# Designing a minibinder against a DUF2804 domain-containing protein

The target is a DUF2804 domain-containing protein from Actinomycetes.

Target sequence: MTWNWAAGSRPGGDLSIQLGGKWTEGSGQTENGLFVAGRLHKIHEELSWTYDRSDWLRPWRIEGERAQVVFTPFHERVARTNLLVLAGETHQCFGHFTGWASTDDGTRVDLDGLTGWAEEARNRW

Starting binder sequence: MSFEEMYDKLLEELREIADENGISDDLYRLMVRVIEAKVTFMRQMVEKYFSEDEREEVMEYMFQDLLDFFKDFVEAYKENQ

Computed backbone of the complex, before any changes:
């Protein structure tokens, strides 16, 4: 099972995002949201994730009708788990976001200045 | 130590690290929300796949990995300001 997850925030606290996150087996649902001044604007579509598994520090793209996001890594962290039936490898990149996402009323919000991470988790189960 | 006790200790340690390194409240809350989601998944896996005898050691490993994730983020963030 493979899933993606990203989140970011900026100083001052007026803007954050959370993208991806397939937590339930076989659901296909993702939790995509834009938080503006503490208010959640849910993005109900699935987003398209493009990144290079041969060079994780290349920019990632996370795209749909309500979001055109570029994540530019500055650091890669690899976590491996081998605890009996729990086996997996997670590539976690820290970086900066650019692009835009839109609120429920259609306002595009510029993502410049958001810092956070993006990851791919691959689990053998 | 129970799952809830380990989680409470993790949150205390995360707050201390964030305060010592000048991490904004909003970035801290974002990271905590991420960690909460990871903890929810971890709880499901521990309950599903591990016996009571195995559980404490597995939980300690997983909570240490979450703490290390946060520490690594803070360090990298500061170096790339």

Nothing here has been measured: structures and outcomes alike are computed predictions.

## 1. Tyr49Asn + Asp72Glu

With the starting binder as the baseline, Tyr49Asn + Asp72Glu raises predicted affinity. In helix 2, binder Tyr49 lies against target Val85 and Leu86, whereas Asn49 meets target Trp125. In helix 3, binder Glu72 keeps the aspartate's salt bridge to target Arg77 and its contact with Phe94, and adds a hydrogen bond to target His75. The longer reach of glutamate may help, but neither replacement is tested alone. This variant becomes the working design.

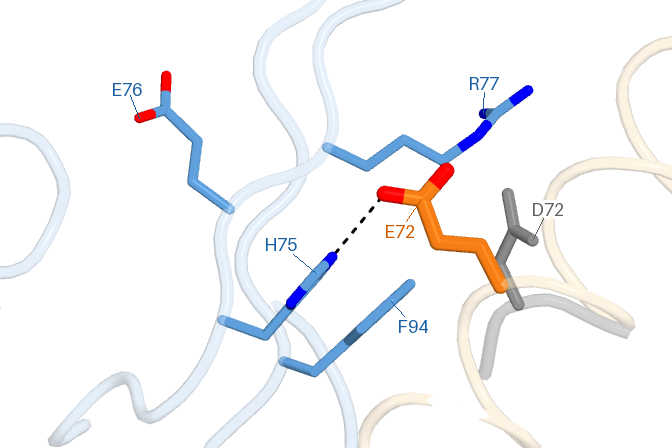
Asp72Glu beside target His75, Arg77 and Phe94, with the old side chain gray, the new one orange and target residues blue. Only one of the repeated predictions is pictured each time, with dashes for its possible hydrogen bonds; a bond that most other predictions lack is treated as absent in the text.

## 2. Phe69Gln + Phe73Thr

In the prediction, Phe69Gln + Phe73Thr in the binder greatly weakens binding. Both phenylalanines project from helix 3: Phe69 rests against target Gln92, Phe94 and Trp117, and Phe73 against target Phe94. The variant cannot be placed reliably on the target. Smaller polar side chains probably cover this largely aromatic surface poorly, and both rings are retained.

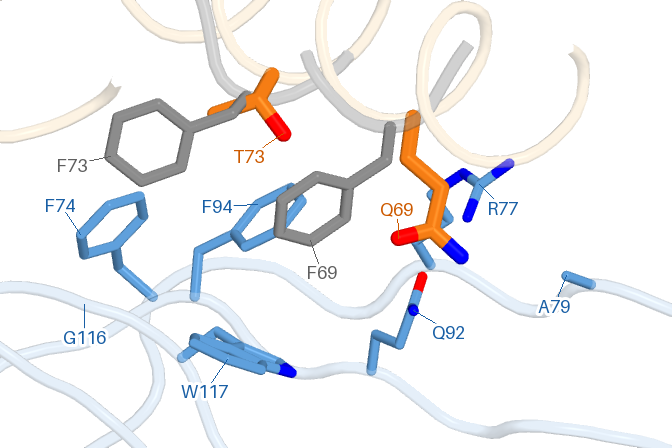
Phe69Gln + Phe73Thr laid onto the earlier design's pose, near target Gln92, Phe94 and Trp117.

## 3. Leu30Trp + Lys38Met

The model suggests that Leu30Trp + Lys38Met leaves affinity lower than before. In helix 2, binder Leu30 touches target Ser9, and the larger Trp30 also reaches target Ala7, Gly8 and Trp117. Binder Met38 stays against target Trp5 and adds Trp117, but cannot form the lysine's salt bridge to target Glu119. The lost charge pair or the tryptophan's bulk may outweigh the added contact. Neither replacement is kept.

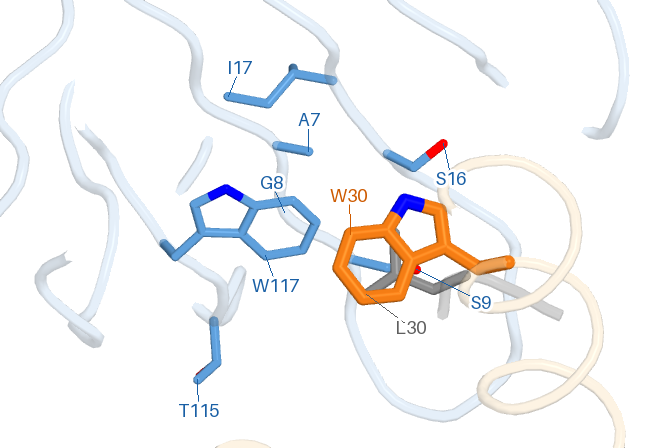
Leu30Trp near target Ala7, Gly8, Ser9 and Trp117, with the old binder laid onto the new pose.

## 4. Asp65Gln + Glu72Asp

For Asp65Gln + Glu72Asp, the predicted outcome is essentially no change in affinity. Binder position 65, in helix 3, trades a salt bridge with target Arg77 for a hydrogen bond to the backbone of target Arg80. Binder Asp72 loses target His75 but still pairs with Arg77. The binder also shifts on the target, which may compensate. The working design stays as it is.

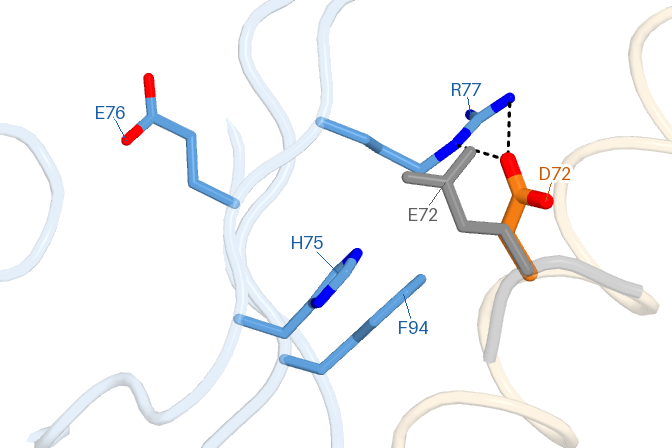
Glu72Asp beside target His75, Arg77 and Phe94.

## 5. Arg33Gln + Glu72Ser

Arg33Gln + Glu72Ser in the binder is expected to leave affinity about intact. Binder Arg33, in helix 2, only grazes target Ser16, and Gln33 has no lasting partner. Binder Ser72 gives up the bonds to target His75 and Arg77 while still touching Phe94. Those polar bonds therefore look dispensable here. The variant is not adopted.

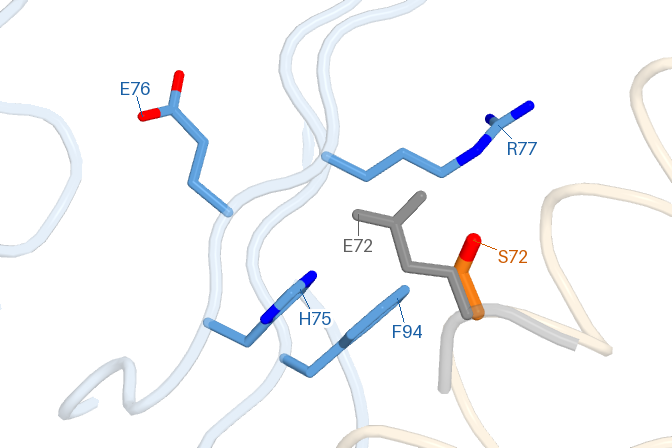
Glu72Ser beside target His75, Arg77 and Phe94.

## 6. Arg33Gly + Lys48Tyr

Predicted affinity after Arg33Gly + Lys48Tyr stands about level with that of the working design. Binder Gly33 loses only the marginal contact with target Ser16, and neither lysine nor tyrosine at binder position 48 engages the target steadily. Both helix 2 positions seem peripheral, and the working design is unchanged.

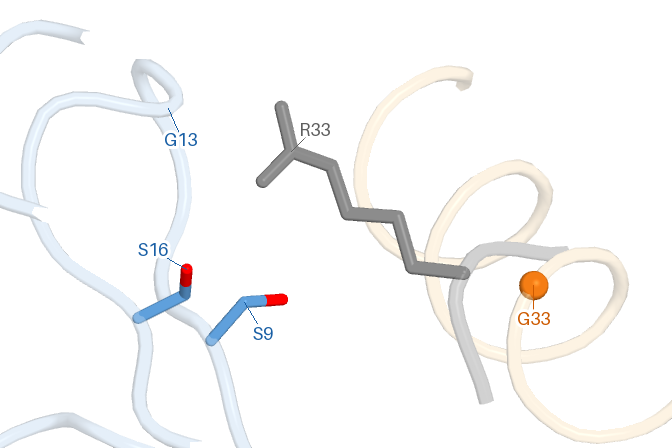
Arg33Gly near target Ser9, Gly13 and Ser16.

## 7. Phe69Pro + Glu72Arg

Relative to the working design, Phe69Pro + Glu72Arg sharply lowers predicted affinity. No dependable bound arrangement emerges, so the explanation rests on the old contacts. Proline removes the ring that meets target Gln92, Phe94 and Trp117 and, lacking a backbone amide hydrogen, may distort helix 3. Binder Arg72 would bring a positive charge toward target Arg77. Either could contribute, and both are discarded.

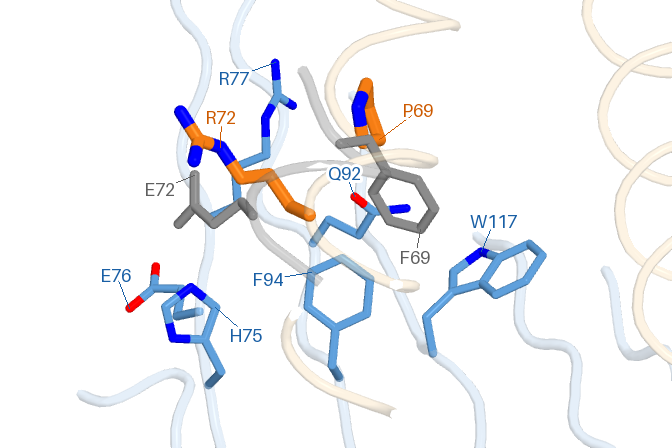
Phe69Pro + Glu72Arg with target His75, Arg77, Gln92, Phe94 and Trp117.

## 8. Phe50Ala + Glu54His

As modelled, Phe50Ala + Glu54His leaves binding much as it is. Binder Phe50, in the loop after helix 2, contacts target Leu86 and Trp125, while Ala50 keeps only Trp125. Binder His54, in helix 3, touches target Val85 just as the glutamate does. The loop's aromatic ring apparently adds little despite lying at the interface. Neither replacement is carried forward.

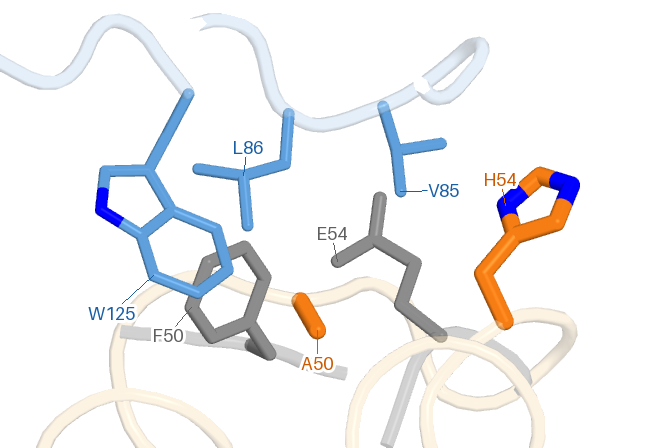
Phe50Ala + Glu54His near target Val85, Leu86 and Trp125.

## 9. Ser24Asn + Ala37Glu

The model suggests that Ser24Asn + Ala37Glu leaves affinity higher than before. In the loop before helix 2, binder Asn24 brushes target Pro11, where serine has no stable contact. Within that helix, binder Glu37 preserves the alanine's contact with target Trp5 and extends to hydrogen-bond with target Gln18. That bond is a plausible source of the gain, though the replacements are not separated. Both enter the working design.

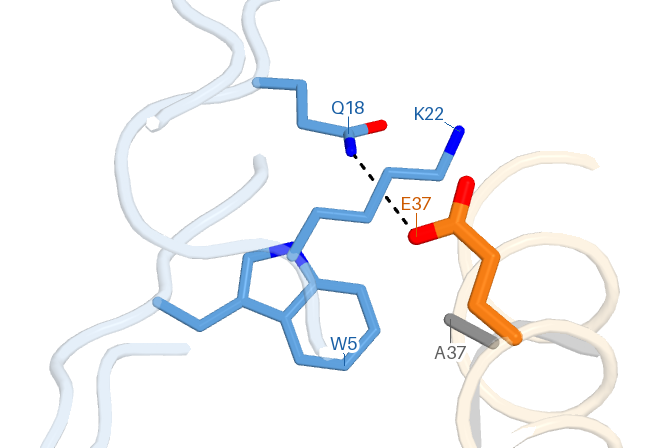
Ala37Glu near target Trp5, Gln18 and Lys22, with the old binder laid onto the new pose.

## 10. Ile23Phe

For Ile23Phe, the predicted outcome is a gain of affinity. Neither side chain at this binder loop position touches the target consistently, but nearby binder Leu27 now settles against target Ser9 and Thr115. The benefit is presumably indirect: the larger ring may adjust how the loop and the start of helix 2 sit. Phe23 joins the working design.

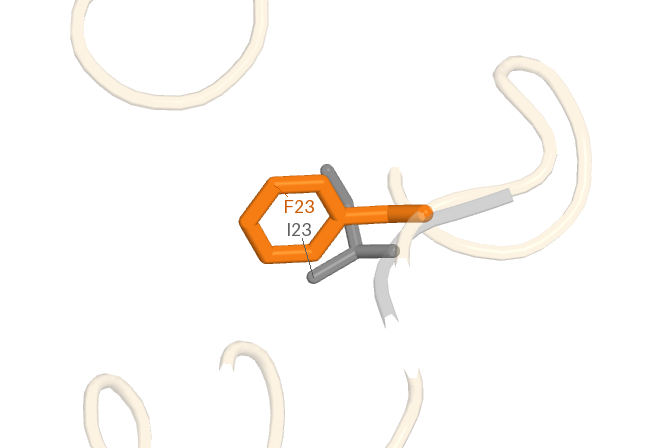
Ile23Phe, with no target residue close enough to be drawn.

## 11. Met31Ser

Met31Ser in the binder is expected to lower affinity. Met31, in helix 2, has no persistent target partner. In the variant, Ser31 skims target Trp117 and binder Met62 gains contact with target Leu86, neither of which explains the loss. Methionine may support the binder's own hydrophobic packing in a way that serine cannot. Met31 stays.

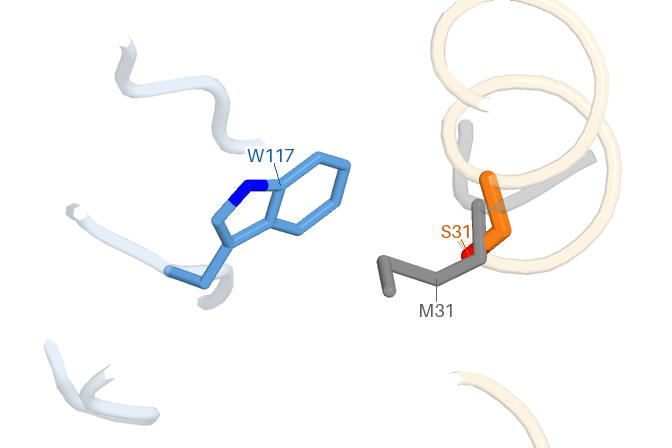
Met31Ser near target Trp117.

## 12. Thr40Tyr + Phe69Gly

Computed affinity after Thr40Tyr + Phe69Gly stands far below that of the working design. Binder position 40, in helix 2, makes no regular target contact with either side chain. Binder Gly69 scarcely reaches target Arg77, Gln92 and Phe94 and loses Trp117, while the bond from binder Glu37 to target Gln18 also disappears. The missing ring, perhaps with glycine's loosening of the helix, is the likelier cause. The variant is dropped.

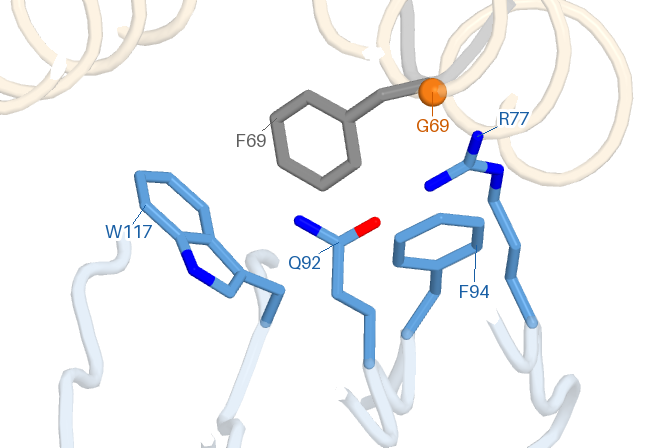
Phe69Gly with target Arg77, Gln92, Phe94 and Trp117.

## 13. Met31Ser + Met45Gln

With the working design as the baseline, Met31Ser + Met45Gln lowers predicted affinity. Binder Ser31 again just reaches target Trp117. Further along helix 2, Gln45 meets target Trp125 in place of the methionine's partner, Leu86, and binder Tyr61 moves its hydrogen bond from the target's Arg80 backbone to Thr81. Since Met31Ser is unfavorable alone, the loss need not come from Gln45. Both methionines remain.

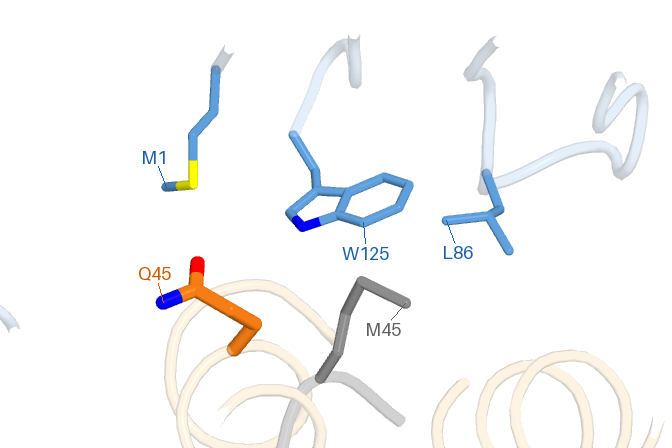
Met45Gln near target Met1, Leu86 and Trp125.

## 14. Phe69Thr

In the prediction, Phe69Thr in the binder severely weakens binding. Thr69 still touches target Gln92, Phe94 and Trp117, and even adds hydrogen bonds to target Arg77 and Gln92. Elsewhere, binder Asp65 loses a backbone hydrogen bond with target Arg77. This variant isolates position 69, and it suggests that polar bonds from a small side chain cannot substitute for a broad ring lying among aromatic neighbors. Phe69 is retained.

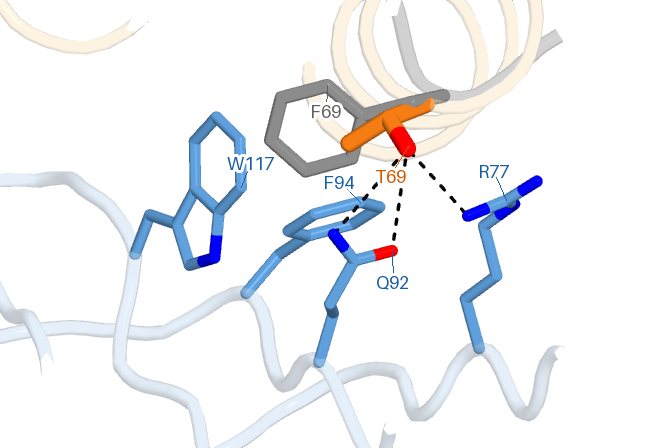
Phe69Thr with target Arg77, Gln92, Phe94 and Trp117.

## 15. Glu13Lys + Phe50Ala

The model suggests that Glu13Lys + Phe50Ala leaves affinity roughly where it was. Binder position 13, in helix 1, has no steady partner with either charge. Binder Phe50 here lies across target Leu83, Val85 and Leu86, whereas Ala50 merely brushes Val85. Binder Val58 picks up target Leu83, perhaps making up some of the difference. The ring again appears optional, but the working design is unchanged.

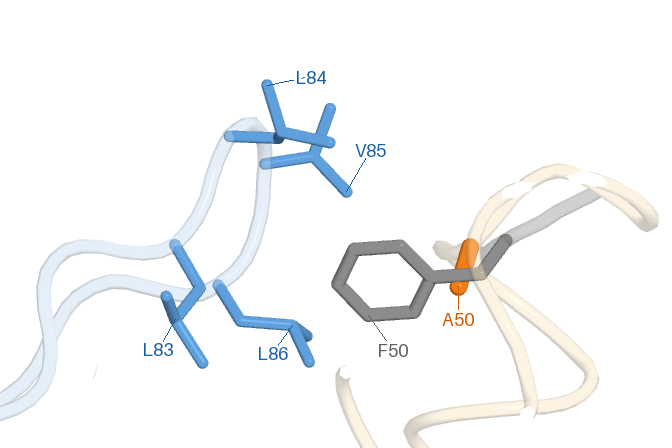
Phe50Ala beside target Leu83, Leu84, Val85 and Leu86.

## 16. Leu27Lys + Lys38Glu

For Leu27Lys + Lys38Glu, the predicted outcome is a large loss of affinity. In helix 2, binder Lys27 keeps the leucine's contact with target Thr115 and now hydrogen-bonds to target Ser9. Binder Glu38 remains against target Trp5 but pairs with target Lys22 instead of Glu119. Binder Asp26 also loses its hydrogen bonds to the backbone of target Gly12 and Gly13, turning to Ser9 and Arg10. An acid near target Glu119, or a charge in place of the leucine, may cost more than the new bonds return. The variant is set aside.

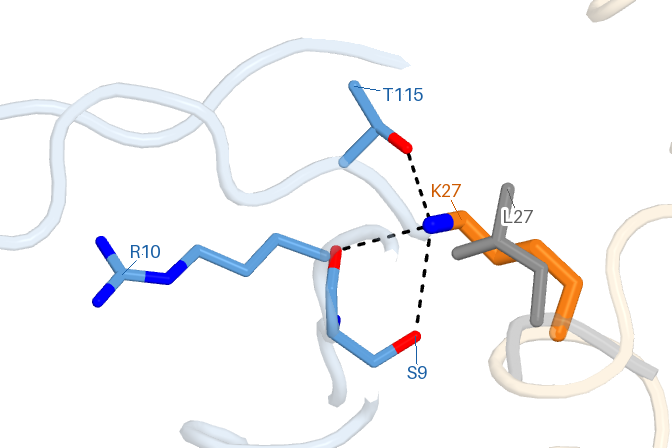
Leu27Lys near target Ser9, Arg10 and Thr115.

## 17. Gly22Asn

Gly22Asn in the binder is expected to leave affinity essentially intact. Neither residue makes sustained contact with the target from this loop after helix 1, and the loop seems to accommodate the added side chain. The working design keeps Gly22.

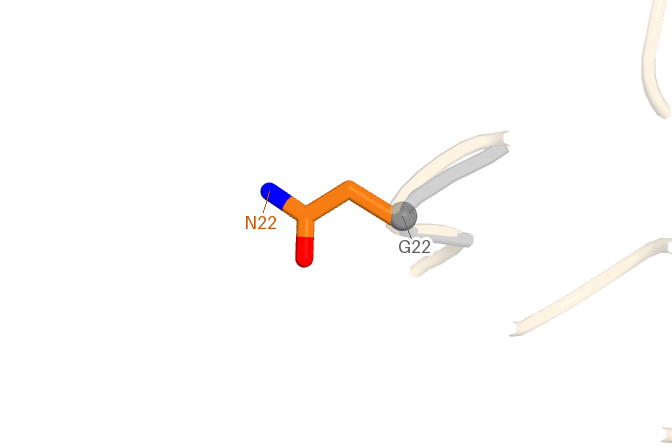
Gly22Asn, with no target residue near enough to be drawn.

## 18. Glu54Phe + Phe73Val

Modelled affinity after Glu54Phe + Phe73Val stands far below that of the working design. In helix 3, binder Glu54 only grazes target Leu84, and Phe54 finds no lasting partner. Binder Val73 still meets target Phe94 but loses the ring's contact with Gly116, and binder Asn24 and Leu27 lose target Pro11 and Ser9, respectively. Shrinking position 73 is the more plausible cause, although Phe54 cannot be excluded. Neither replacement is kept.

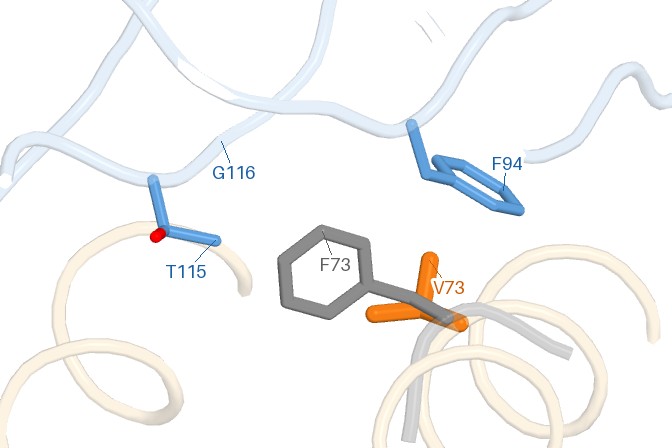
Phe73Val beside target Phe94, Thr115 and Gly116.

## The final design and what this target wants

The best design overall is variant 10, which carries Ile23Phe + Ser24Asn + Ala37Glu + Tyr49Asn + Asp72Glu. Its predicted affinity is far above that of the starting binder, and its interface is modelled with confidence.

Final binder sequence: MSFEEMYDKLLEELREIADENGFNDDLYRLMVRVIEEKVTFMRQMVEKNFSEDEREEVMEYMFQDLLDFFKEFVEAYKENQ

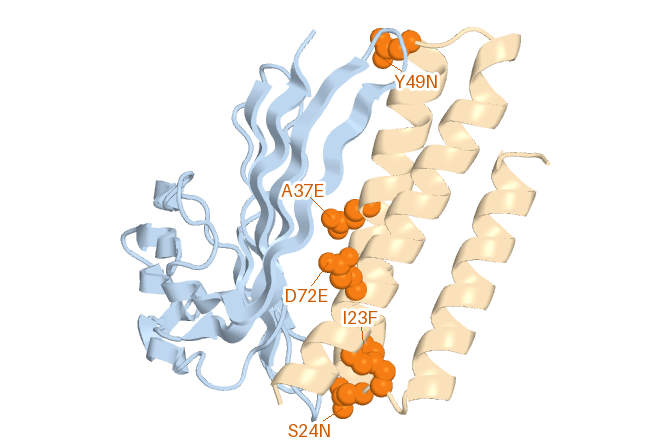
The whole final complex, with the target pale blue, the binder pale orange and side chains that differ from the start as orange spheres.

Above all, the predictions favor large aromatic side chains on binder helix 3: Phe69 against target Gln92, Phe94 and Trp117, and Phe73 against target Phe94 and Gly116. Every variant lacking either ring fares far worse, although only position 69 is tested alone.

Along helix 2, they favor nonpolar Leu27 and Leu30 near target Ser9, a glutamate at binder position 37 reaching target Gln18, and a positive Lys38 paired with target Glu119. These preferences are all inferred from paired replacements. Single replacements support hydrophobic bulk at binder Phe23 and Met31, which probably shape the binder itself.

Binder positions 13, 22, 33, 48, 50 and 65 tolerate the replacements tried. Binder position 72 accepts glutamate, aspartate or serine, while arginine there, close to target Arg77, remains suspect.

The predictions argue against small or polar residues at binder positions 69 and 73, against serine at 31 and, less certainly, against removing or reversing the charge at 38. Added hydrogen bonds should not be expected to make up for lost aromatic packing at the center of this interface.